# Substitutions in a nanobody directed at a MoaF-like domain-containing protein

The site on this bacterial MoaF-like domain-containing protein posed a problem of mixed chemistry: hydrophobic side chains lay among charged and polar groups, and a nanobody had to cover the former without leaving the latter unpaired. All structures and binding outcomes here were computed predictions, not experimental measurements.

Target: MATKATSPLDAGQVMEINFQPFTPRITVHSEHELTVEIVSGDNVGFSDTVEYEAVKIRDNLVLLSWQEHIGSTIVHVLDFYSMEANTVVTPAKGGVMRLKGRIENH

Starting nanobody: EVQLVESGGGLVQPGRSLTLSCAASGSIVSDYLSGWYRQAPGKQRELVAAILDDKINYADSVKGRFTISRDNAKNSIYLQMNSLRPEDTALYYCARFKDVYEPKDYWGQGTQVTVSS

The predicted pose of the binder on its target:
């Protein structure tokens, strides 16, 4: 077997997830790299280019995860039929943040 | 109660340097991020740099010119600003928070930096 797992996300794909009160923008560069950028809320200006993993769970569901250089681990469950994200953020120093947001494709 | 006090702002010519300081008083939990933010006239406040232990993030506009650091014994963080440009003119705030995706727990009052001839 020689098939590598490929990302269900496409290079050049841009999405925003509106969590209220903040919105990250995700720009996919390749099968393994994306940039997350906060475009609204208190942390506008935050940007990080990270190595990500994405797994297609079903036709509509993608599990997307990465770790940021500041140490936070981010896990999204993206539902592209309902256009909803359920997200867990685990900061480097512990705690857990659970978010639900609307996916807005570009 | 935590209070944050910024200092070190001023009027400087383009190309010069400034060091901003942020002193914290009260209890500091070691699991807090510290950050520098700025707000220019007519613009929204933006993150400039954040630090947690040895982990650092910089806004793209300041990479290579600004350096964030901290001194835990003095309960302070610093922003060394080199090669200042007119577009760096802003009110600079420090903040403490648990994560960049959460609301800020503590803000300072701000210190003005003005870069002009």
């Amino acid at each position: 077997m020689a098939t590598k797992a490929t990302s269900p996300l496409d290079a050049g794909q841009v999405m925003e997830i509106n969590f209220q009160p903040f919105t990250p923008r995700i720009t996919v560069h390749s099968e393994h790299e994306l940039t997350v950028e906060i475009v609204s809320g208190d942390n506008v200006g935050f940007s990080d280019t990270v190595e990500y993993e994405a797994v297609k769970i079903r036709d509509n569901l993608v599990l997307l995860s990465w770790q940021e250089h500041i140490g936070s681990t981010i896990v999204h469950v993206l539902d592209f039929y309902s256009m909803e994200a359920n997200t867990v953020v685990t900061p480097a120093k512990g705690g857990v943040m659970r978010l639900k947001g609307r996916i807005e494709n570009h | 109660e935590v209070q944050l006090v910024e200092s070190g702002g001023g009027l400087v010519q383009p190309g010069r340097s400034l060091t901003l300081s942020c002193a914290a008083s009260g209890s500091i939990v070691s699991d807090y991020l510290s950050g520098w933010y700025r707000q220019a006239p007519g613009k929204q406040r933006e993150l400039v740099a954040a630090i947690l232990d040895d982990k650092i993030n910089y806004a793209d506009s300041v990479k290579g010119r600004f350096t964030i650091s901290r001194d835990n014994a003095k309960n302070s963080i610093y922003l060394q600003m080199n090669s200042l440009r007119p577009e760096d003119t802003a009110l600079y705030y420090c903040a403490r928070f648990k994560d960049v995706y959460e609301p800020k727990d503590y803000w300072g009052q701000g210190t003005q930096v003005t870069v002009s001839s």

Each candidate was made from the template, the best design at that point. Numbering is sequential along each chain, and residues belong to the binder unless assigned to the target.

## Asp99→Leu + Val100→Leu

In CDR3, Asp99 hydrogen-bonded to target Ser72 and touched target Pro91, while Val100 contacted target Asn43 and Phe46. The predicted effect was detrimental. No reliable pose emerged, although losing the aspartate's hydrogen bond may have contributed.

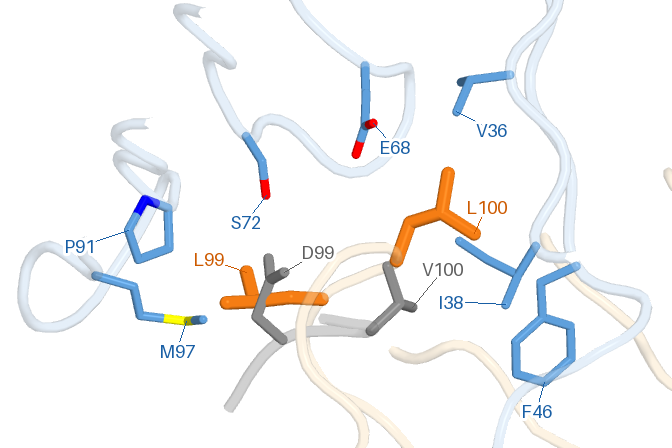
Asp99→Leu + Val100→Leu near target Phe46, Ser72 and Pro91, with old side chains gray, new ones orange and target residues blue. In every panel, a dashed line is a polar contact in that particular model; the text counts only contacts that most of the models share.

## Asp31→Met + Lys98→Arg

Asp31 of CDR1 rested against target Lys93, and Lys98 of CDR3 grazed target Pro91. The pair pushed predicted binding sharply downward. The complex was too uncertain to show why.

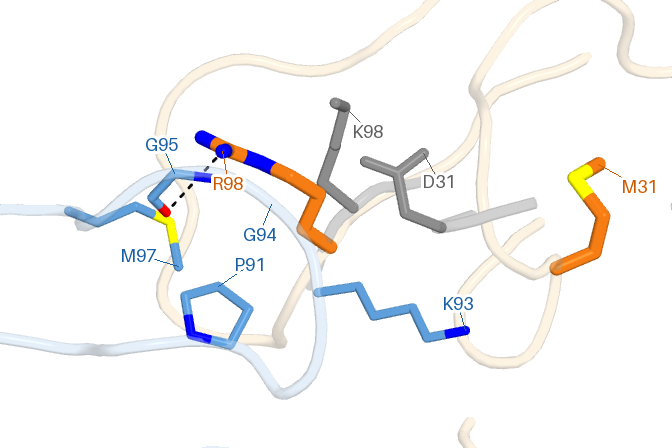
Asp31→Met + Lys98→Arg near target Pro91 and Lys93.

## Leu52→Val + Lys55→Gly

In CDR2, Leu52 touched target Lys93, and Lys55 lay against target Ile70 and Gly71. Under these substitutions, modelled binding was essentially unaffected, and the template was kept. Val52 reached target Ile70 and Lys93, perhaps offsetting the contact lost with glycine.

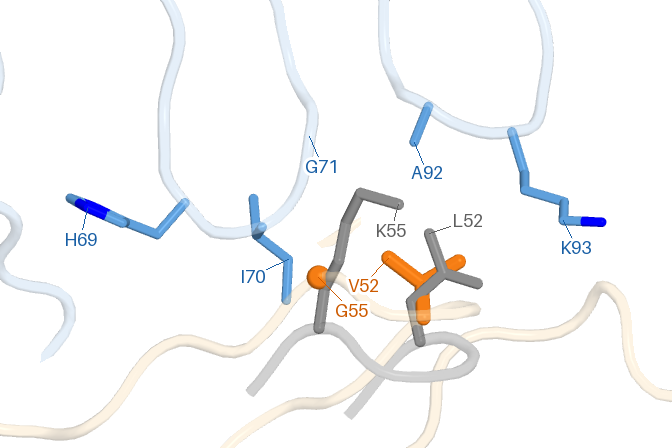
Leu52→Val + Lys55→Gly near target Ile70, Gly71 and Lys93.

## Lys55→Ile + Ile56→Trp

Lys55 covered target Ile70 and Gly71, whereas Ile56 only brushed the former. This candidate was predicted to engage the target less strongly than the template did. Ile55 retained only target Ile70, and Trp56 found no stable partner, suggesting added hydrophobic bulk with little to bury it.

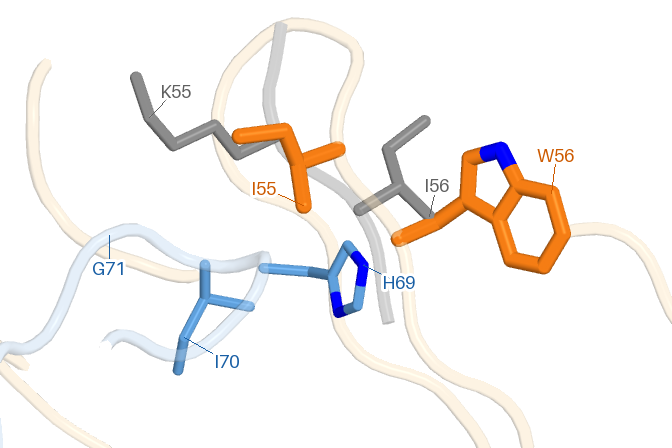
Lys55→Ile + Ile56→Trp near target His69, Ile70 and Gly71.

## Ala50→Ser + Leu52→Ile

Ala50 of CDR2 skimmed target Ile70, and Leu52 met target Lys93. Computed binding trailed far behind that of the template. No dependable pose explained so large a loss from such modest changes.

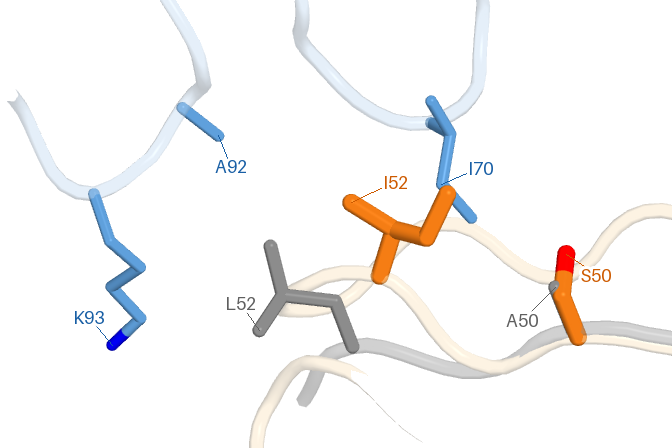
Ala50→Ser + Leu52→Ile, laid onto the template's pose, near target Ile70 and Lys93.

## Ser30→Gly + Asp99→Pro

Ser30 of CDR1 lightly touched target Lys93, and Asp99 bonded to target Ser72. The predicted verdict was strongly detrimental. The binder could not be placed reliably; proline removes the carboxylate and restricts the backbone, either of which might have disturbed CDR3.

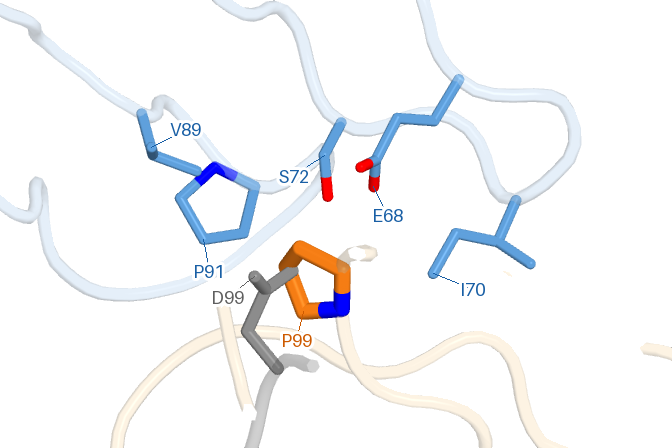
Asp99→Pro near target Glu68, Ser72 and Pro91.

## Ile56→Thr + Asn57→Arg

Ile56 grazed target Ile70, while Asn57 leaned on target Phe46 and hydrogen-bonded to the backbone of target Ser47. The substitutions moved expected binding downward. The new contacts were uncertain, but arginine may have been too long to preserve that bond.

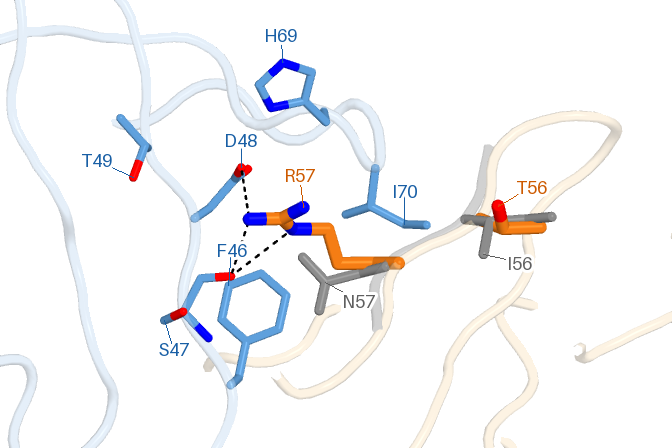
Ile56→Thr + Asn57→Arg near target Phe46, Ser47 and Ile70.

## Leu33→Arg + Asp53→Arg

Leu33 of CDR1 sat against target Ile70, and Asp53 of CDR2 formed a salt bridge with target Lys93. With two arginines, predicted binding was far worse. No credible pose resulted; plausibly, one charge met a hydrophobic surface while the other turned attraction into repulsion.

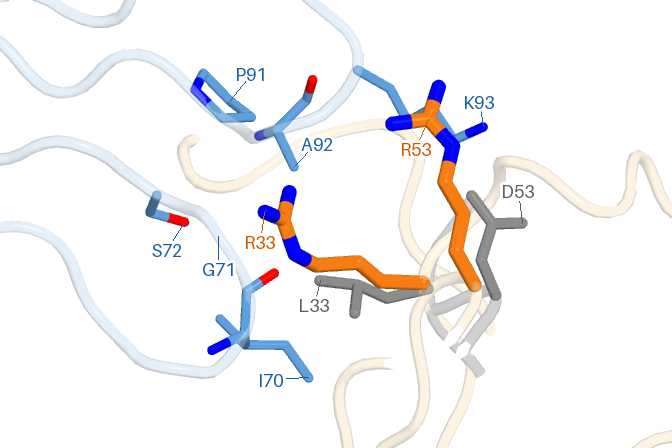
Leu33→Arg + Asp53→Arg, laid onto the template's pose, near target Ile70 and Lys93.

## Ala50→Pro + Tyr101→Phe

Ala50 brushed target Ile70. Tyr101 of CDR3 nestled among target Phe22, Ile38, Ile74, Val89 and Met97 and hydrogen-bonded to target Glu68. The candidate engaged the target less strongly than the template in the prediction. Its pose was unresolved, and possible strain from proline could not be separated from loss of the hydroxyl.

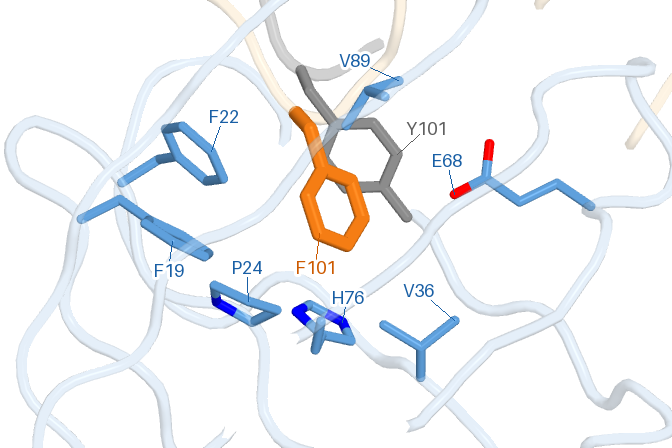
Tyr101→Phe near target Phe22, Glu68 and Val89.

## Ser34→Met + Lys55→Gly

Ser34 of CDR1 had no consistent partner, while Lys55 contacted target Ile70 and Gly71. Predicted binding resembled that of the template, which was retained. Met34 made no lasting contact, Gly55 only skimmed the surface, and Val100 gained target Ile70. The lysine side chain thus appeared dispensable.

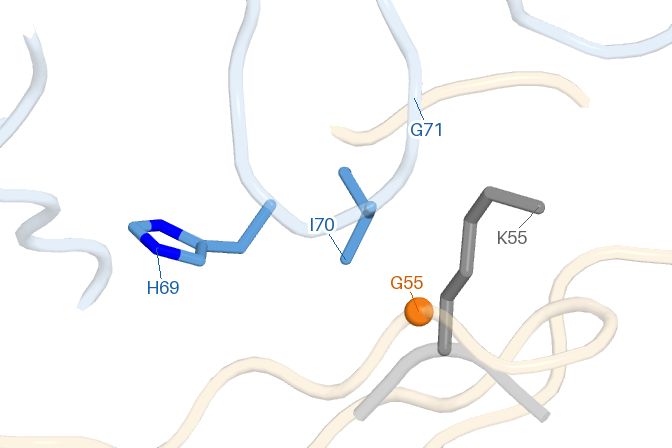
Lys55→Gly near target His69, Ile70 and Gly71.

## Lys98→Val + Asp99→Leu

Both original residues touched target Pro91, Lys98 only faintly, and Asp99 also bonded to target Ser72. The computed effect was severely detrimental. No trustworthy pose was obtained, but the result again suggested a need for aspartate at position 99.

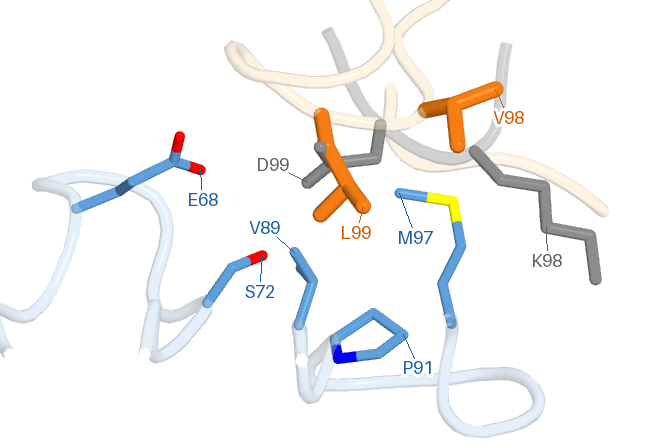
Lys98→Val + Asp99→Leu near target Ser72 and Pro91.

## Lys55→Tyr + Glu102→Ile

Lys55 adjoined target Ile70 and Gly71, and Glu102 of CDR3 rested on target Met97. The pair drove modelled binding downward. In a shifted pose, Tyr55 bonded to the backbone of target Ser47, and the Ile102 backbone to target Asn43. These gains apparently did not repay losing the Leu47 backbone bond to target Val44 and the Asp53 salt bridge.

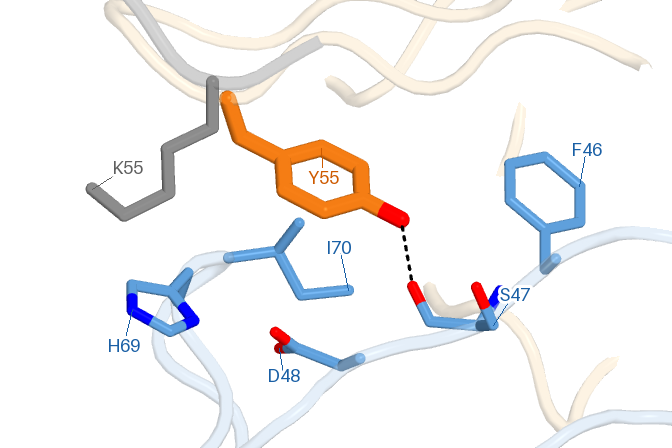
Lys55→Tyr near target Ser47 and Ile70, with the old binder laid onto the new pose.

## Ile56→Trp + Tyr101→Arg

Ile56 scarcely reached target Ile70, and Tyr101 occupied the hydrophobic patch beside target Glu68. Under this pair, predicted binding was far better, and the candidate became the template. Arg101 formed a salt bridge with target Glu68 while touching target Phe22, Ile74, Val89 and Met97; Trp56 remained peripheral. Arginine's aliphatic stem and charged tip may have suited this patch, or removing the ring may have eased the fit, though neither substitution was tested alone.

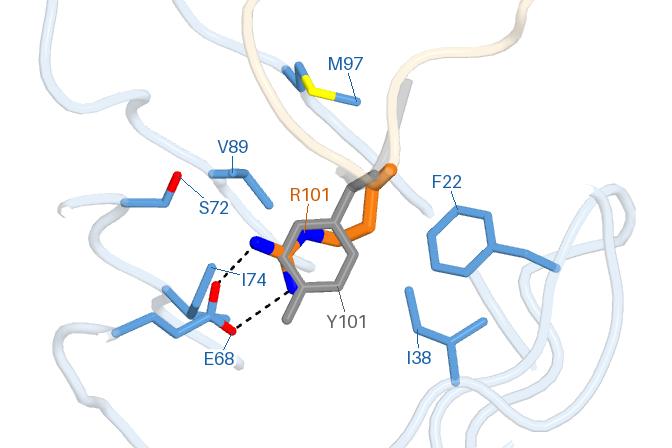
Tyr101→Arg near target Phe22, Glu68 and Val89.

## Leu52→Ile + Phe97→Met

Leu52 now touched target Ile70 and Lys93, while Phe97 of CDR3 lacked a stable target contact. The candidate was predicted to engage the target more strongly than the template did, and replaced it. Ile52 kept the same partners, and binder Met97 acquired none. A new backbone hydrogen bond from Ser30 to target Lys93 suggested subtle loop adjustment, but the cause remained unclear.

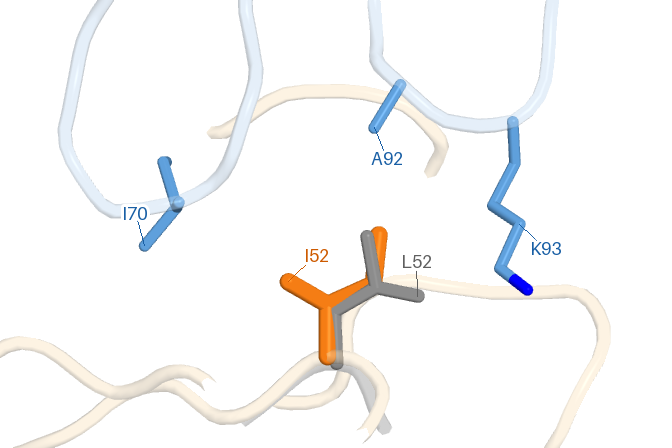
Leu52→Ile near target Ile70, Ala92 and Lys93.

## Asn57→Gln + Asp99→Leu

Asn57 bonded to the backbone of target Ser47. Asp99 bonded to target Ser72 but now lay near the like-charged target Glu68. Expected binding fell far short of the template's. No pose was reliable; any relief of repulsion was presumably outweighed by disrupted hydrogen bonding.

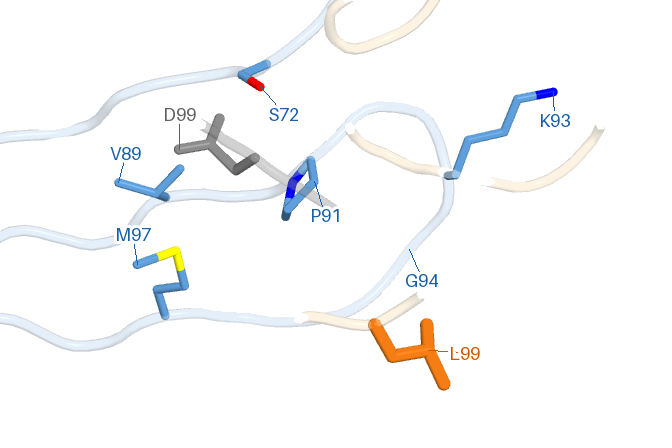
Asp99→Leu, laid onto the template's pose, near target Ser72, Pro91 and Met97.

## Trp56→Ile + Lys104→Pro

Trp56, here returned to the starting residue, had grazed target Ile70, and Lys104 of CDR3 had hydrogen-bonded to target Asn43. The predicted effect was beneficial, and both substitutions were carried forward. Ile56 brushed target His69 and Ile70, and Pro104 brushed target Asp42 and Asn43. Such faint contacts explained little, although proline may have stiffened CDR3 in a useful shape.

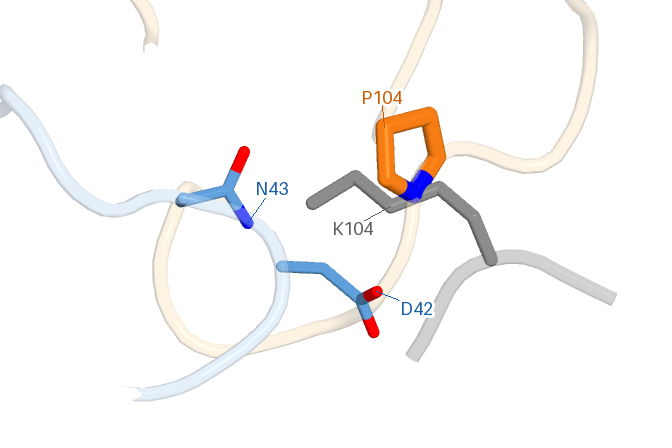
Lys104→Pro near target Asp42 and Asn43.

## Ala59→Asn + Asp99→Trp

Ala59 of CDR2 just reached target Gly45, and Asp99 contacted target Ser72, Pro91 and Met97. These substitutions pushed computed binding downward. Asn59 met target Phe46, and Trp99 spread over target Phe22, Val89, Met97 and Leu99. The extra packing seemingly could not replace hydrogen bonds lost to target Ser72, Gly41 and Val44.

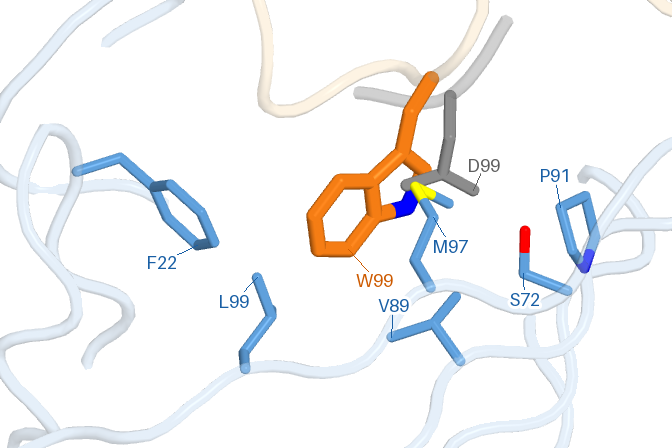
Asp99→Trp near target Phe22, Ser72, Val89 and Met97.

## Ser30→Gly + Arg101→Gly

Ser30 grazed target Lys93, while Arg101 paired with target Glu68 and touched target Phe22 and Val89. With both glycines, predicted binding was about the same, and the template stood. Both made only marginal contacts, while Val100 gained target Ile70 and Pro104 settled against target Asp42. The salt bridge therefore appeared inessential in this background, perhaps because neighboring contacts compensated.

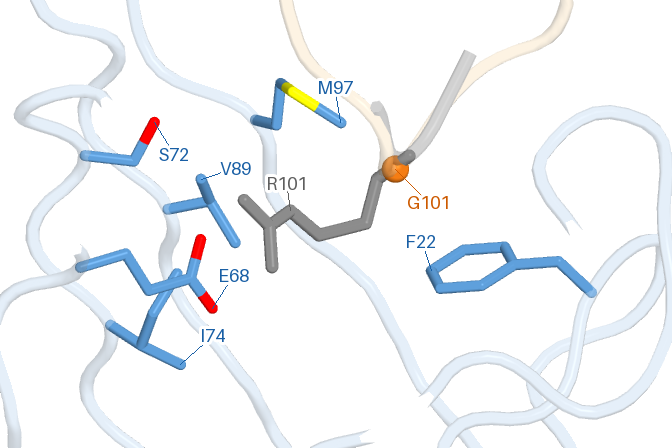
Arg101→Gly near target Phe22, Glu68 and Met97.

## Leu52→Ile + Phe97→Met + Tyr101→Arg + Lys104→Pro

The best design carried these four substitutions and was predicted to bind far better than the starting nanobody.

Final nanobody: EVQLVESGGGLVQPGRSLTLSCAASGSIVSDYLSGWYRQAPGKQRELVAAIIDDKINYADSVKGRFTISRDNAKNSIYLQMNSLRPEDTALYYCARMKDVREPPDYWGQGTQVTVSS

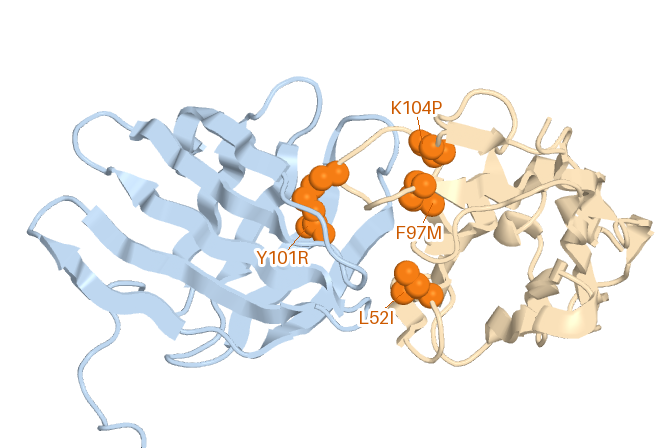
The final complex, with the target pale blue, the binder pale orange and side chains differing from the start as orange spheres.

The predictions favored a binder that kept its short polar anchors: Asp99 for target Ser72, Asn57 for the backbone of target Ser47, and Asp53 for target Lys93. Support was broadest for Asp99, since every candidate replacing it fared worse, although always alongside a second substitution. Aliphatic side chains at positions 33 and 52 covered target Ile70, and those at 47 and 100 covered target Phe46. Framework residues Tyr37, Gln44 and Leu47 hydrogen-bonded to the target loop spanning Gly41 to Val44.

The favored CDR3 combined Met97, Arg101 and Pro104, though glycine was tolerated at 101, as it was at 55 in CDR2. The predictions disfavored hydrophobic replacements for Asp99, longer side chains at 57, arginines at 33 and 53 together, and added packing that came at the expense of the backbone bond to target Val44.